Q: The target is a bacterial DUF5615 domain-containing protein.

Target sequence: MKLKLDENLGRRGQRILRAAGHDVCTVAEQSMQQAEDRQMIAQCHAEARCLVTLDLDFANPFRFLPSQYSGIAVLRLPNKPSAADLDRAVETLAAALSGEVIKGHLWIVESGRVRIYQEKATD

Starting minibinder sequence: NHNYSYPVSEELARRYEEMMLDQARKVAERKGAKILSSSFDVRDAPNGLAALTLTVKFSNGWIYYDFHYVPRKKQ

Co-folded model of the target and the binder:
């Protein structure tokens, strides 16, 4: 799948997701450092990429309606996370992506757990 | 998958279902909603894992999916 990772996920997250067969692009590689939330997710949409982020602002479906995007994965790490905490969360995301469709959905990803919130369409 | 072995023990599945339903009730309370229905399922997952899945329909029209990935039991 085509993914865009925010800068806080580091090179380990990139390697794990690329090893899982995904097309990974980062904010730093595309010179989008410090972009506003709206600019970042609009670029993901324009490129048909799922956003992978640590920023909980993207976990609000009333600000960012999941059905309008190619997927939103928000990683929730414990306070003062270790490198291993990040690795486990990214590995969990990789496992879930192999079995479930994220396009049009918001995923909350933790170590060993994925939660999906889906608003029932009114149409 | 229900070939010859359930991917986790029945006790483990029951404990996870109870815990996951309890968390779903807390989500419902925080959202000001009620649980209308729920469904629990256990599936195979990649890399020697099993996915313990809860699907919950809330009174406010939202659907909540919860996936826990645990090691699959060995035969």
């Amino acid at each position: 799948m085509k993914l865009k990772l925010d800068e806080n996920l580091g090179r380990r997250g990139q390697r794990i997701l690329r090893a899982a067969g995904h097309d990974v692009c980062t904010v730093a590689e595309q010179s989008m450092q410090q972009a506003e939330d709206r600019q970042m997710i609009a670029q993901c949409h324009a490129e048909a990429r799922c956003l992978v982020t640590l920023d909980l602002d993207f976990a609000n479906p009333f600000r960012f309606l999941p059905s309008q995007y190619s997927g939103i994965a928000v990683l929730r790490l414990p306070n003062k996370p270790s490198a291993a905490d990040l690795d486990r969360a990214v590995e969990t995301l990789a496992a879930a992506l192999s079995g479930e469709v994220i396009k049009g959905h918001l995923w909350i990803v933790e170590s060993g757990r994925v939660r999906i919130y889906q608003e029932k369409a009114t149409d | 998958n229900h070939n010859y072995s359930y991917p986790v023990s029945e006790e483990l599945a029951r404990r996870y279902e109870e815990m996951m339903l309890d968390q779903a009730r807390k989500v419902a309370e925080r959202k000001g909603a009620k649980i209308l229905s729920s469904s629990f399922d256990v599936r195979d997952a990649p890399n020697g894992l099993a996915a313990l899945t809860l699907t919950v329909k809330f009174s406010n029209g939202w659907i909540y999916y919860d996936f826990h990935y645990v090691p699959r039991k060995k035969q």

A: All structures and binding effects here are computed predictions, not experimental measurements.

Q: What does F to L at binder position 58 do?

A: Predicted binding is improved, and this mutant becomes the working design. Neither residue, on the binder's second strand, makes steady contact with the target, so the contacts don't explain the gain.

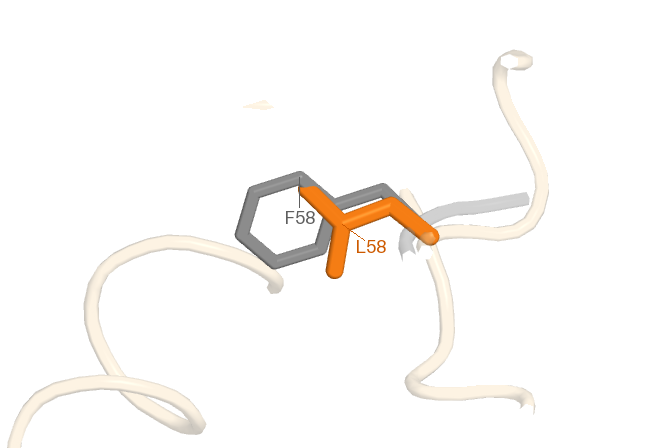
F to L at position 58, with the old side chain gray and the new one orange; target residues, blue in close-ups, are too distant to appear here. The close-ups each come from a single predicted structure, whose polar contacts are dashed; the text goes by what most predictions agree on, which may be fewer bonds.

Q: And S to Q at position 38?

A: Predicted binding is unchanged, so S stays. Neither polar side chain engages the target steadily from this spot on the first strand.

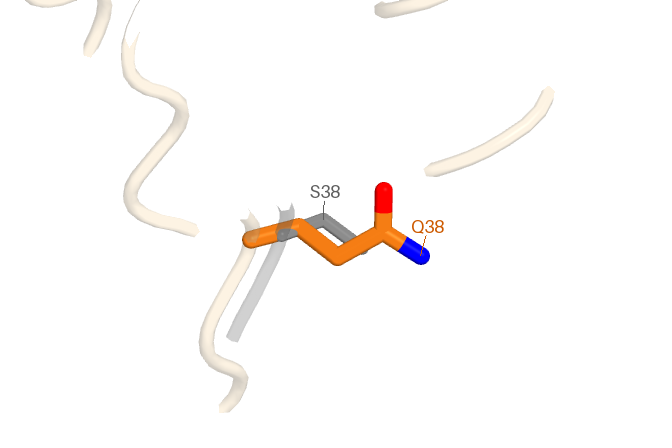
S to Q at position 38, with no target residue nearby.

Q: What about R to G at position 43, H to L at 68 and Y to A at 69?

A: This mutant greatly underperforms in silico and is set aside. In the working design, first-strand R43 forms a salt bridge with target E100. On the third strand, H68 hydrogen-bonds to target R113, and Y69 rests against target T92, A96 and G112. With all three replaced, the binder cannot be placed reliably, and no single edit can be blamed.

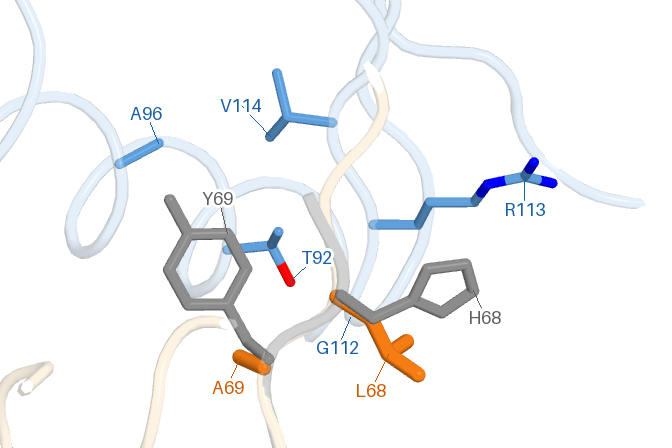
Y to A at position 69 and H to L at 68, overlaid on the earlier pose beside target T92, A96 and R113.

Q: How about K to Y at position 57, F to W at 67 and Y to S at 69?

A: The modelled interaction gets much weaker, and none is kept. Second-strand Y57 removes a positive charge near target K120, while third-strand W67 reaches target T92, A95 and A96 but loses I116. Binder S69 keeps the backbone hydrogen bond to target G112 without the ring's packing. That loss may matter, though the edits aren't separated.

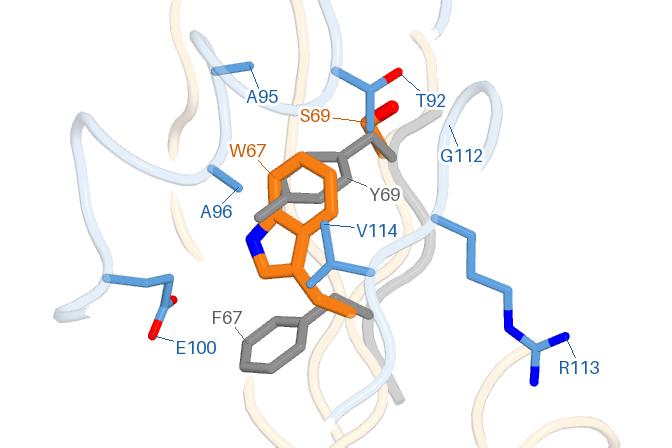
F to W at position 67 and Y to S at 69, near target T92, A96, E100 and G112.

Q: What happens with only Y to T at position 69?

A: Predicted binding is sharply reduced, so Y stays. No dependable pose emerges. Threonine has a hydroxyl too, but is probably too short to replace the ring lying against the target's helix at T92 and A96.

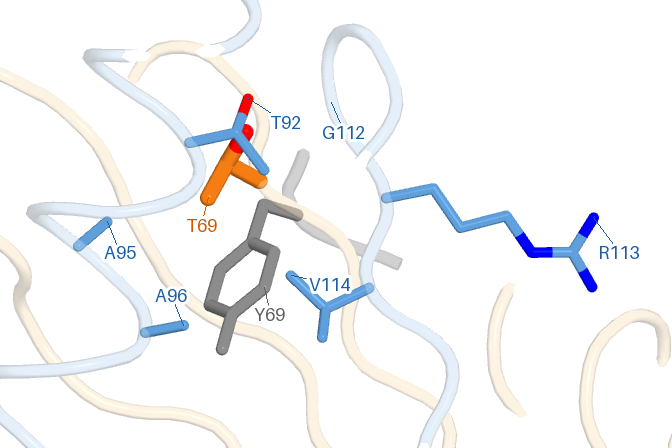
Y to T at position 69, beside target T92, A95, A96 and G112.

Q: And Y to K at position 65?

A: This edit is predicted to boost binding greatly and joins the working design. Both residues, on the third strand, lie against target I116 and share a backbone hydrogen bond with it, so these contacts don't account for the gain. Lysine's charge might suit the target's acidic E100, although this comparison shows no such contact.

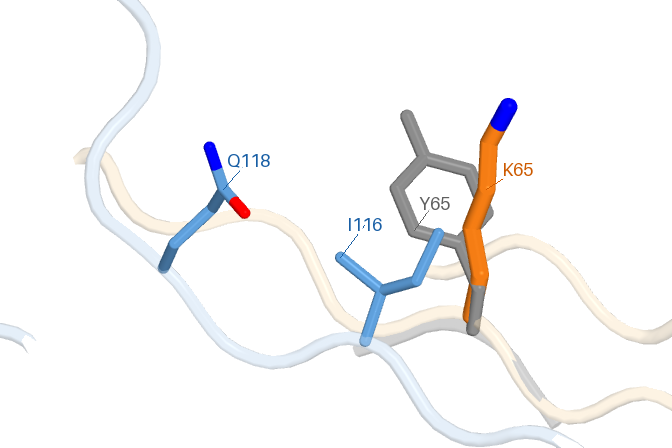
Y to K at position 65, with target I116 and Q118.

Q: What does D to G at position 66 do?

A: The predicted effect is strongly negative, and D is retained. Binder D66 forms a salt bridge from the third strand to target R113, whereas the mutant has no reliable placement. Glycine removes the charge and may also loosen the strand.

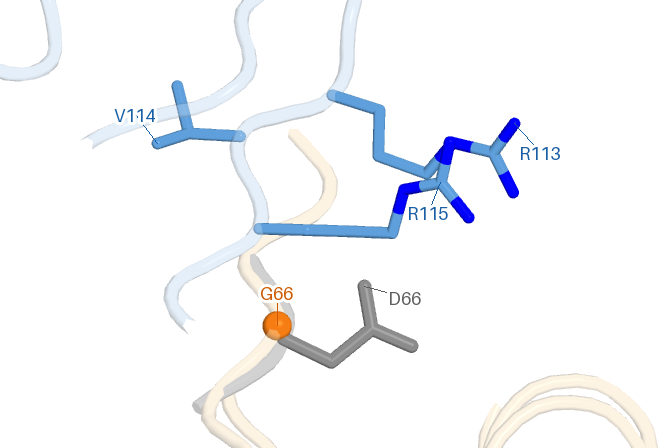
D to G at position 66, with target R113, V114 and R115.

Q: What about M to E at position 19, W to I at 62 and H to Y at 68?

A: The mutant underperforms in silico by a wide margin and is dropped. Position 19, in the binder's helix, has no steady target contact either way, and Y68 preserves histidine's contacts with target R113. Third-strand W62, however, covers target P61, F62 and Y117 through E119, while isoleucine only grazes Q118 and E119. Binder V27, L58 and N60 also lose target Y117. Removing the large ring is a plausible cause, but it isn't isolated.

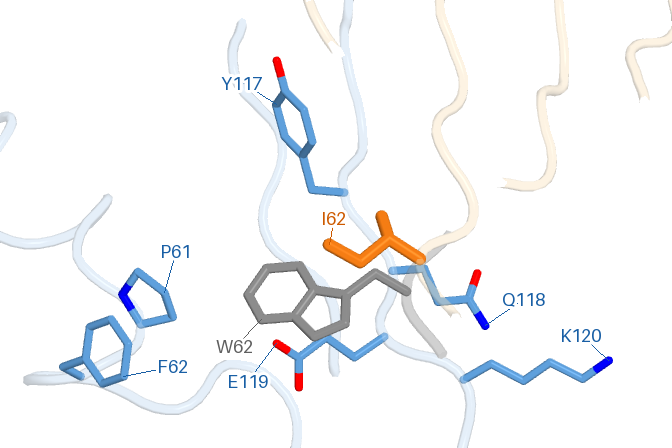
W to I at position 62, near target P61, F62 and Y117 through K120.

Q: And V to L at position 27, P to L at 46 and H to Q at 68?

A: Predicted binding is about the same, so the working design stands. Leucine preserves the binder helix's contact with target Y117 at position 27, and the first strand's contact with target A95 and S98 at position 46. Binder Q68 still touches target R113 without the hydrogen bond, and binder Y64 gains contact with target R115. That bond may be dispensable, or the changes may offset each other.

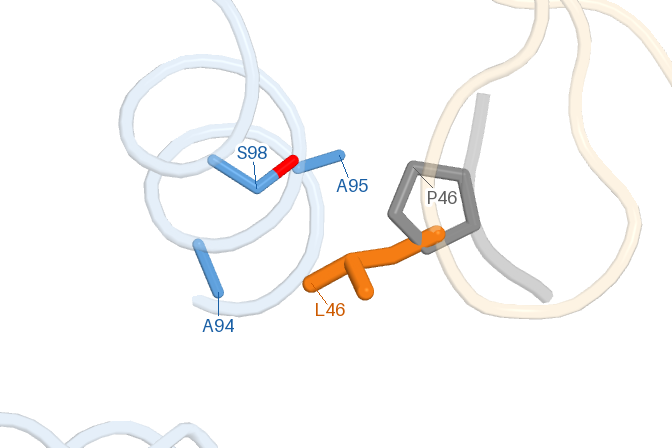
P to L at position 46, beside target A94, A95 and S98.

Q: How does F to V at position 67 fare?

A: The predicted effect is neutral, and F stays. Valine keeps the backbone hydrogen bond to target V114 but gives up packing against target E100, V114 and I116. Elsewhere, contacts with target Y117 thin out while binder W62 reaches target L65 and P66. An aromatic ring seems unnecessary at position 67.

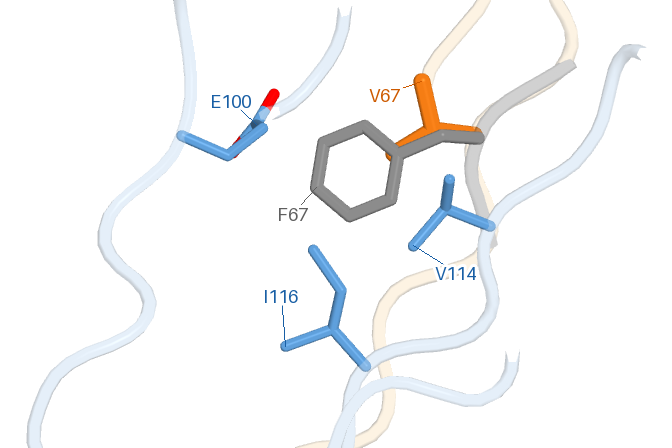
F to V at position 67, with target E100, V114 and I116.

Q: What about Q to S at position 23, N to E at 60 and F to G at 67?

A: Together they are predicted to diminish binding severely, and none carries forward. Beforehand, Q23 in the binder's helix grazes target R113, loop residue N60 hydrogen-bonds to target Y117, and binder F67 pairs with target V114. Afterward, the pose is uncertain. Glycine may destabilize a strand that valine supports, though the other edits could contribute.

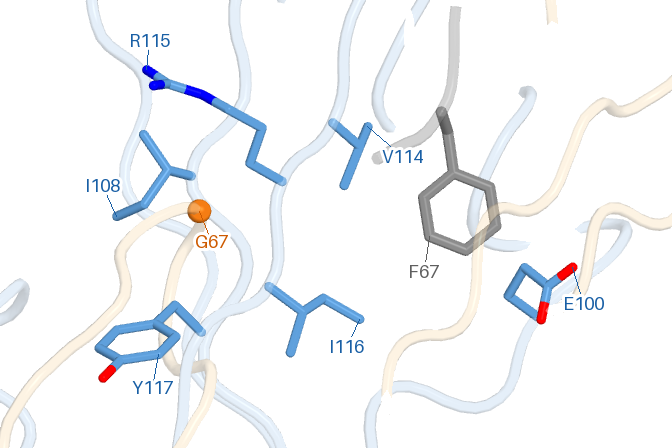
F to G at position 67, overlaid on the earlier pose near target E100, V114 and I116.

Q: And Q to R at position 23, K to G at 31 and R to K at 43?

A: The modelled interaction gets far weaker, so the mutant is discarded. Binder R23 puts a positive charge against target R113. Binder G31 loses lysine's packing against target Y117 and may unsettle the helix; other contacts with Y117 vanish too. Binder K43 makes a salt bridge with target E100, which arginine only brushes here, but that apparently cannot compensate.

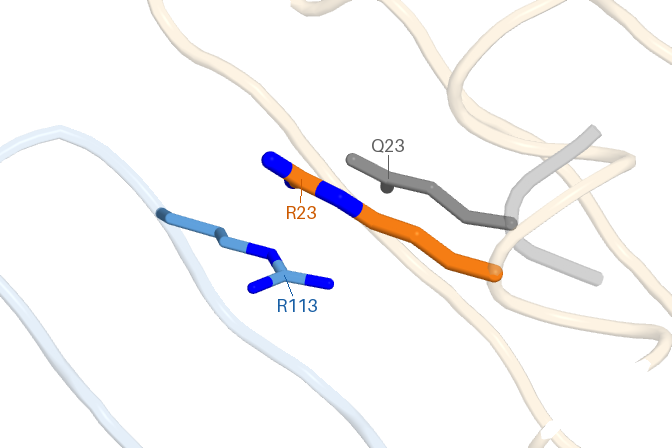
Q to R at position 23, beside target R113.

Q: What about K to M at position 31, K to D at 57 and F to I at 67?

A: This mutant outperforms the working design in silico and replaces it. Binder M31 touches target F62 as well as Y117, a reasonable setting for a nonpolar side chain. Binder D57 lies against target K120, removing a pairing of like charges. Binder I67 retains contact with target E100 and the backbone bond to V114.

Elsewhere, binder L58 gains a backbone hydrogen bond to target K120 and binder W62 reaches target L65 and P66, while some contacts with target Y117 and A95 disappear. The credit belongs to the combination.

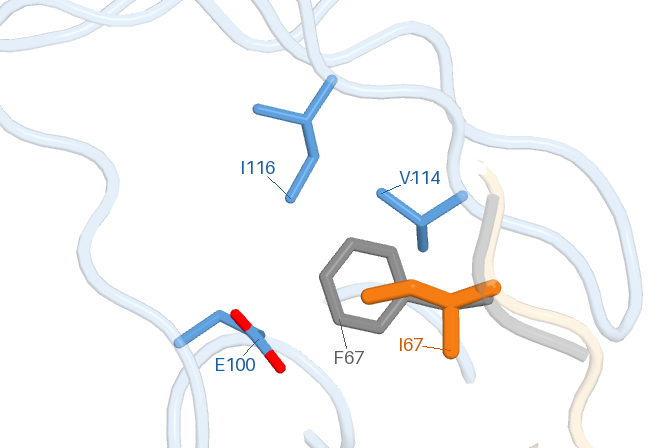
F to I at position 67, with target E100, V114 and I116.

Q: What does Q to D at position 23 do?

A: Predicted binding is essentially unchanged, so Q remains. A hydrogen bond to target R113 becomes a salt bridge. Perhaps this adds little because binder D66 already offers that arginine a negative partner.

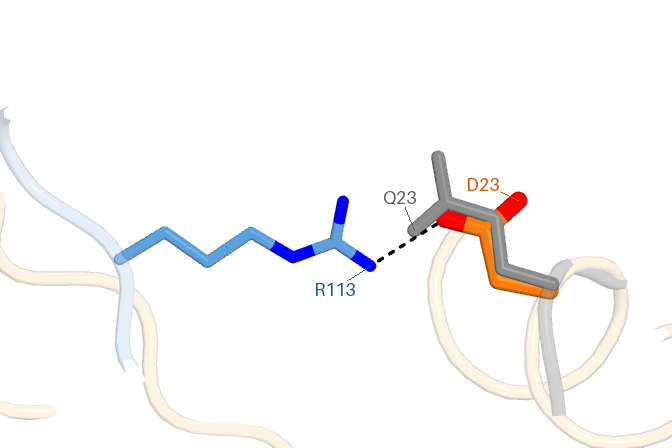
Q to D at position 23, beside target R113.

Q: And D to T at position 57?

A: The modelled interaction holds about level, and D stays. Threonine also rests against target K120, although binder L58 loses its backbone bond to that lysine. A negative charge therefore seems optional here.

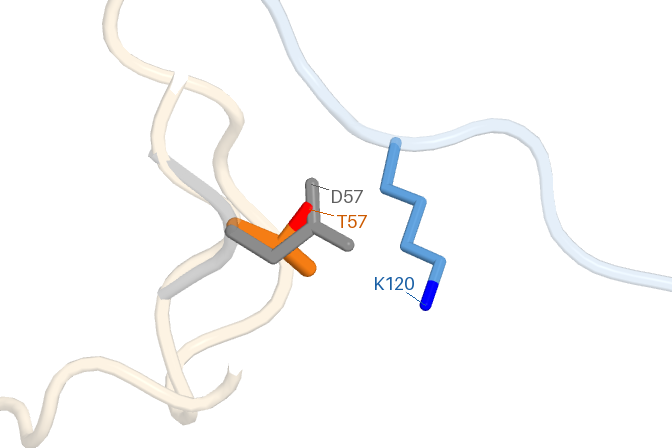
D to T at position 57, beside target K120.

Q: How about W to D at position 62?

A: Predicted binding is reduced, so W is kept. Tryptophan spans target P61, F62, L65, P66 and Y117 through E119. Aspartate touches target E119 and hydrogen-bonds to the backbone of K120, while binder M31 and L58 lose their contacts. A small charged group probably suits this largely nonpolar patch poorly.

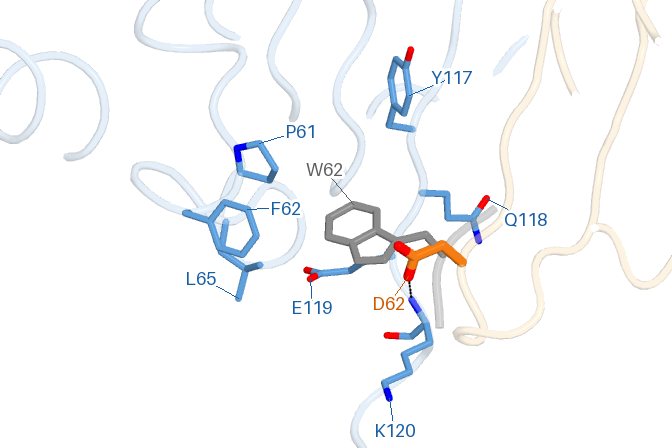
W to D at position 62, near target P61, F62, L65, E119 and K120.

Q: And W to Y at position 62?

A: The two perform about equally in silico, and W stays. Tyrosine covers most of the same patch, missing target L65 but adding a hydrogen bond to the backbone of target P61. Another broad aromatic ring can apparently do the job.

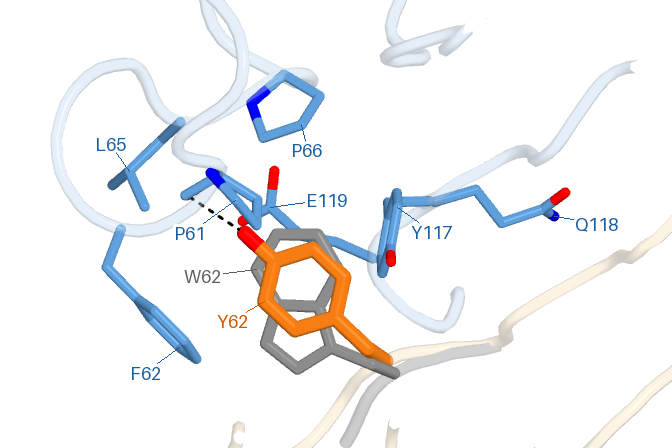
W to Y at position 62, near target P61, F62, P66 and Y117.

Q: What about R to D at position 43, W to N at 62 and I to Q at 67?

A: The predicted effect is negative, and none is adopted. Binder D43 loses the salt bridge to target E100, although binder Q67 gains a hydrogen bond there. Binder N62 only skims target Q118 through K120, and binder M31 and L58 again lose their contacts. This resembles aspartate at position 62, but the edits' effects cannot be separated.

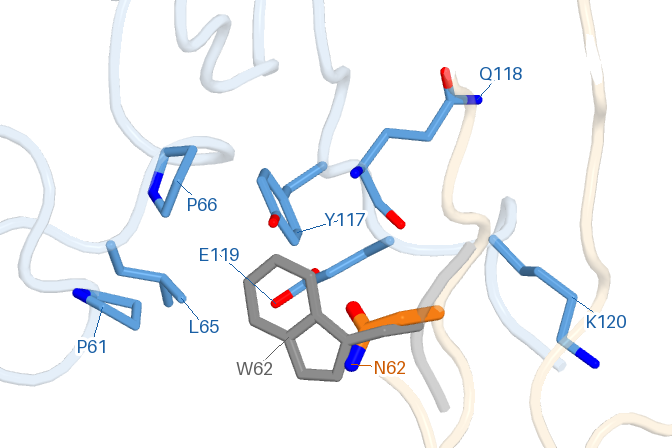
W to N at position 62, near target P61, L65, P66 and Y117 through K120.

Q: Which design comes out best overall?

A: The one carrying K to M at position 31, K to D at 57, F to L at 58, Y to K at 65 and F to I at 67. It far outperforms the start in silico, and its interface is predicted with confidence.

Its sequence: NHNYSYPVSEELARRYEEMMLDQARKVAERMGAKILSSSFDVRDAPNGLAALTLTVDLSNGWIYKDIHYVPRKKQ

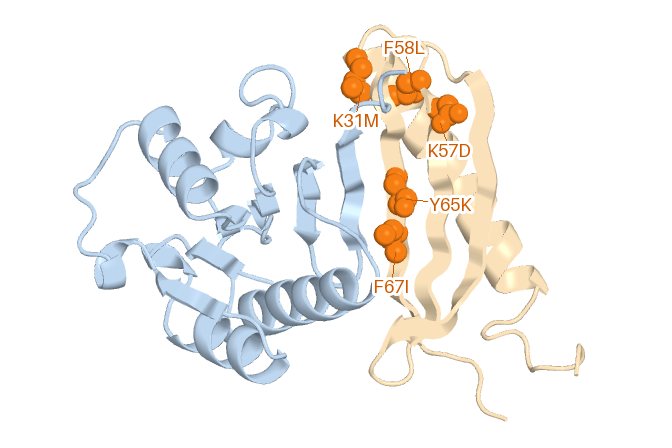
The final complex, with the target pale blue, the binder pale orange and side chains differing from the start as orange spheres.

Q: What does this target want from a binder?

A: The predictions favor a strand, here binder positions 61 to 69, whose backbone pairs with the target from G112 to K120. They favor an aromatic ring near each end: W or Y at 62 for the patch around target P61, F62 and Y117, and Y at 69 against target T92 and A96.

Between those rings, they favor complementary charges: D at 66 for target R113, and K at 65, which forms a salt bridge with target E100 in the final model. Binder position 67 accepts nonpolar F, V or I. Beyond that strand, L is preferred to F at 58, and the best combination has M at 31 with D, or equally T, at 57.

They disfavor small replacements for either ring and glycine at 66. Glycine at 31 or 67 and a positive charge beside target R113 also look worth avoiding, though that evidence comes only from combined edits.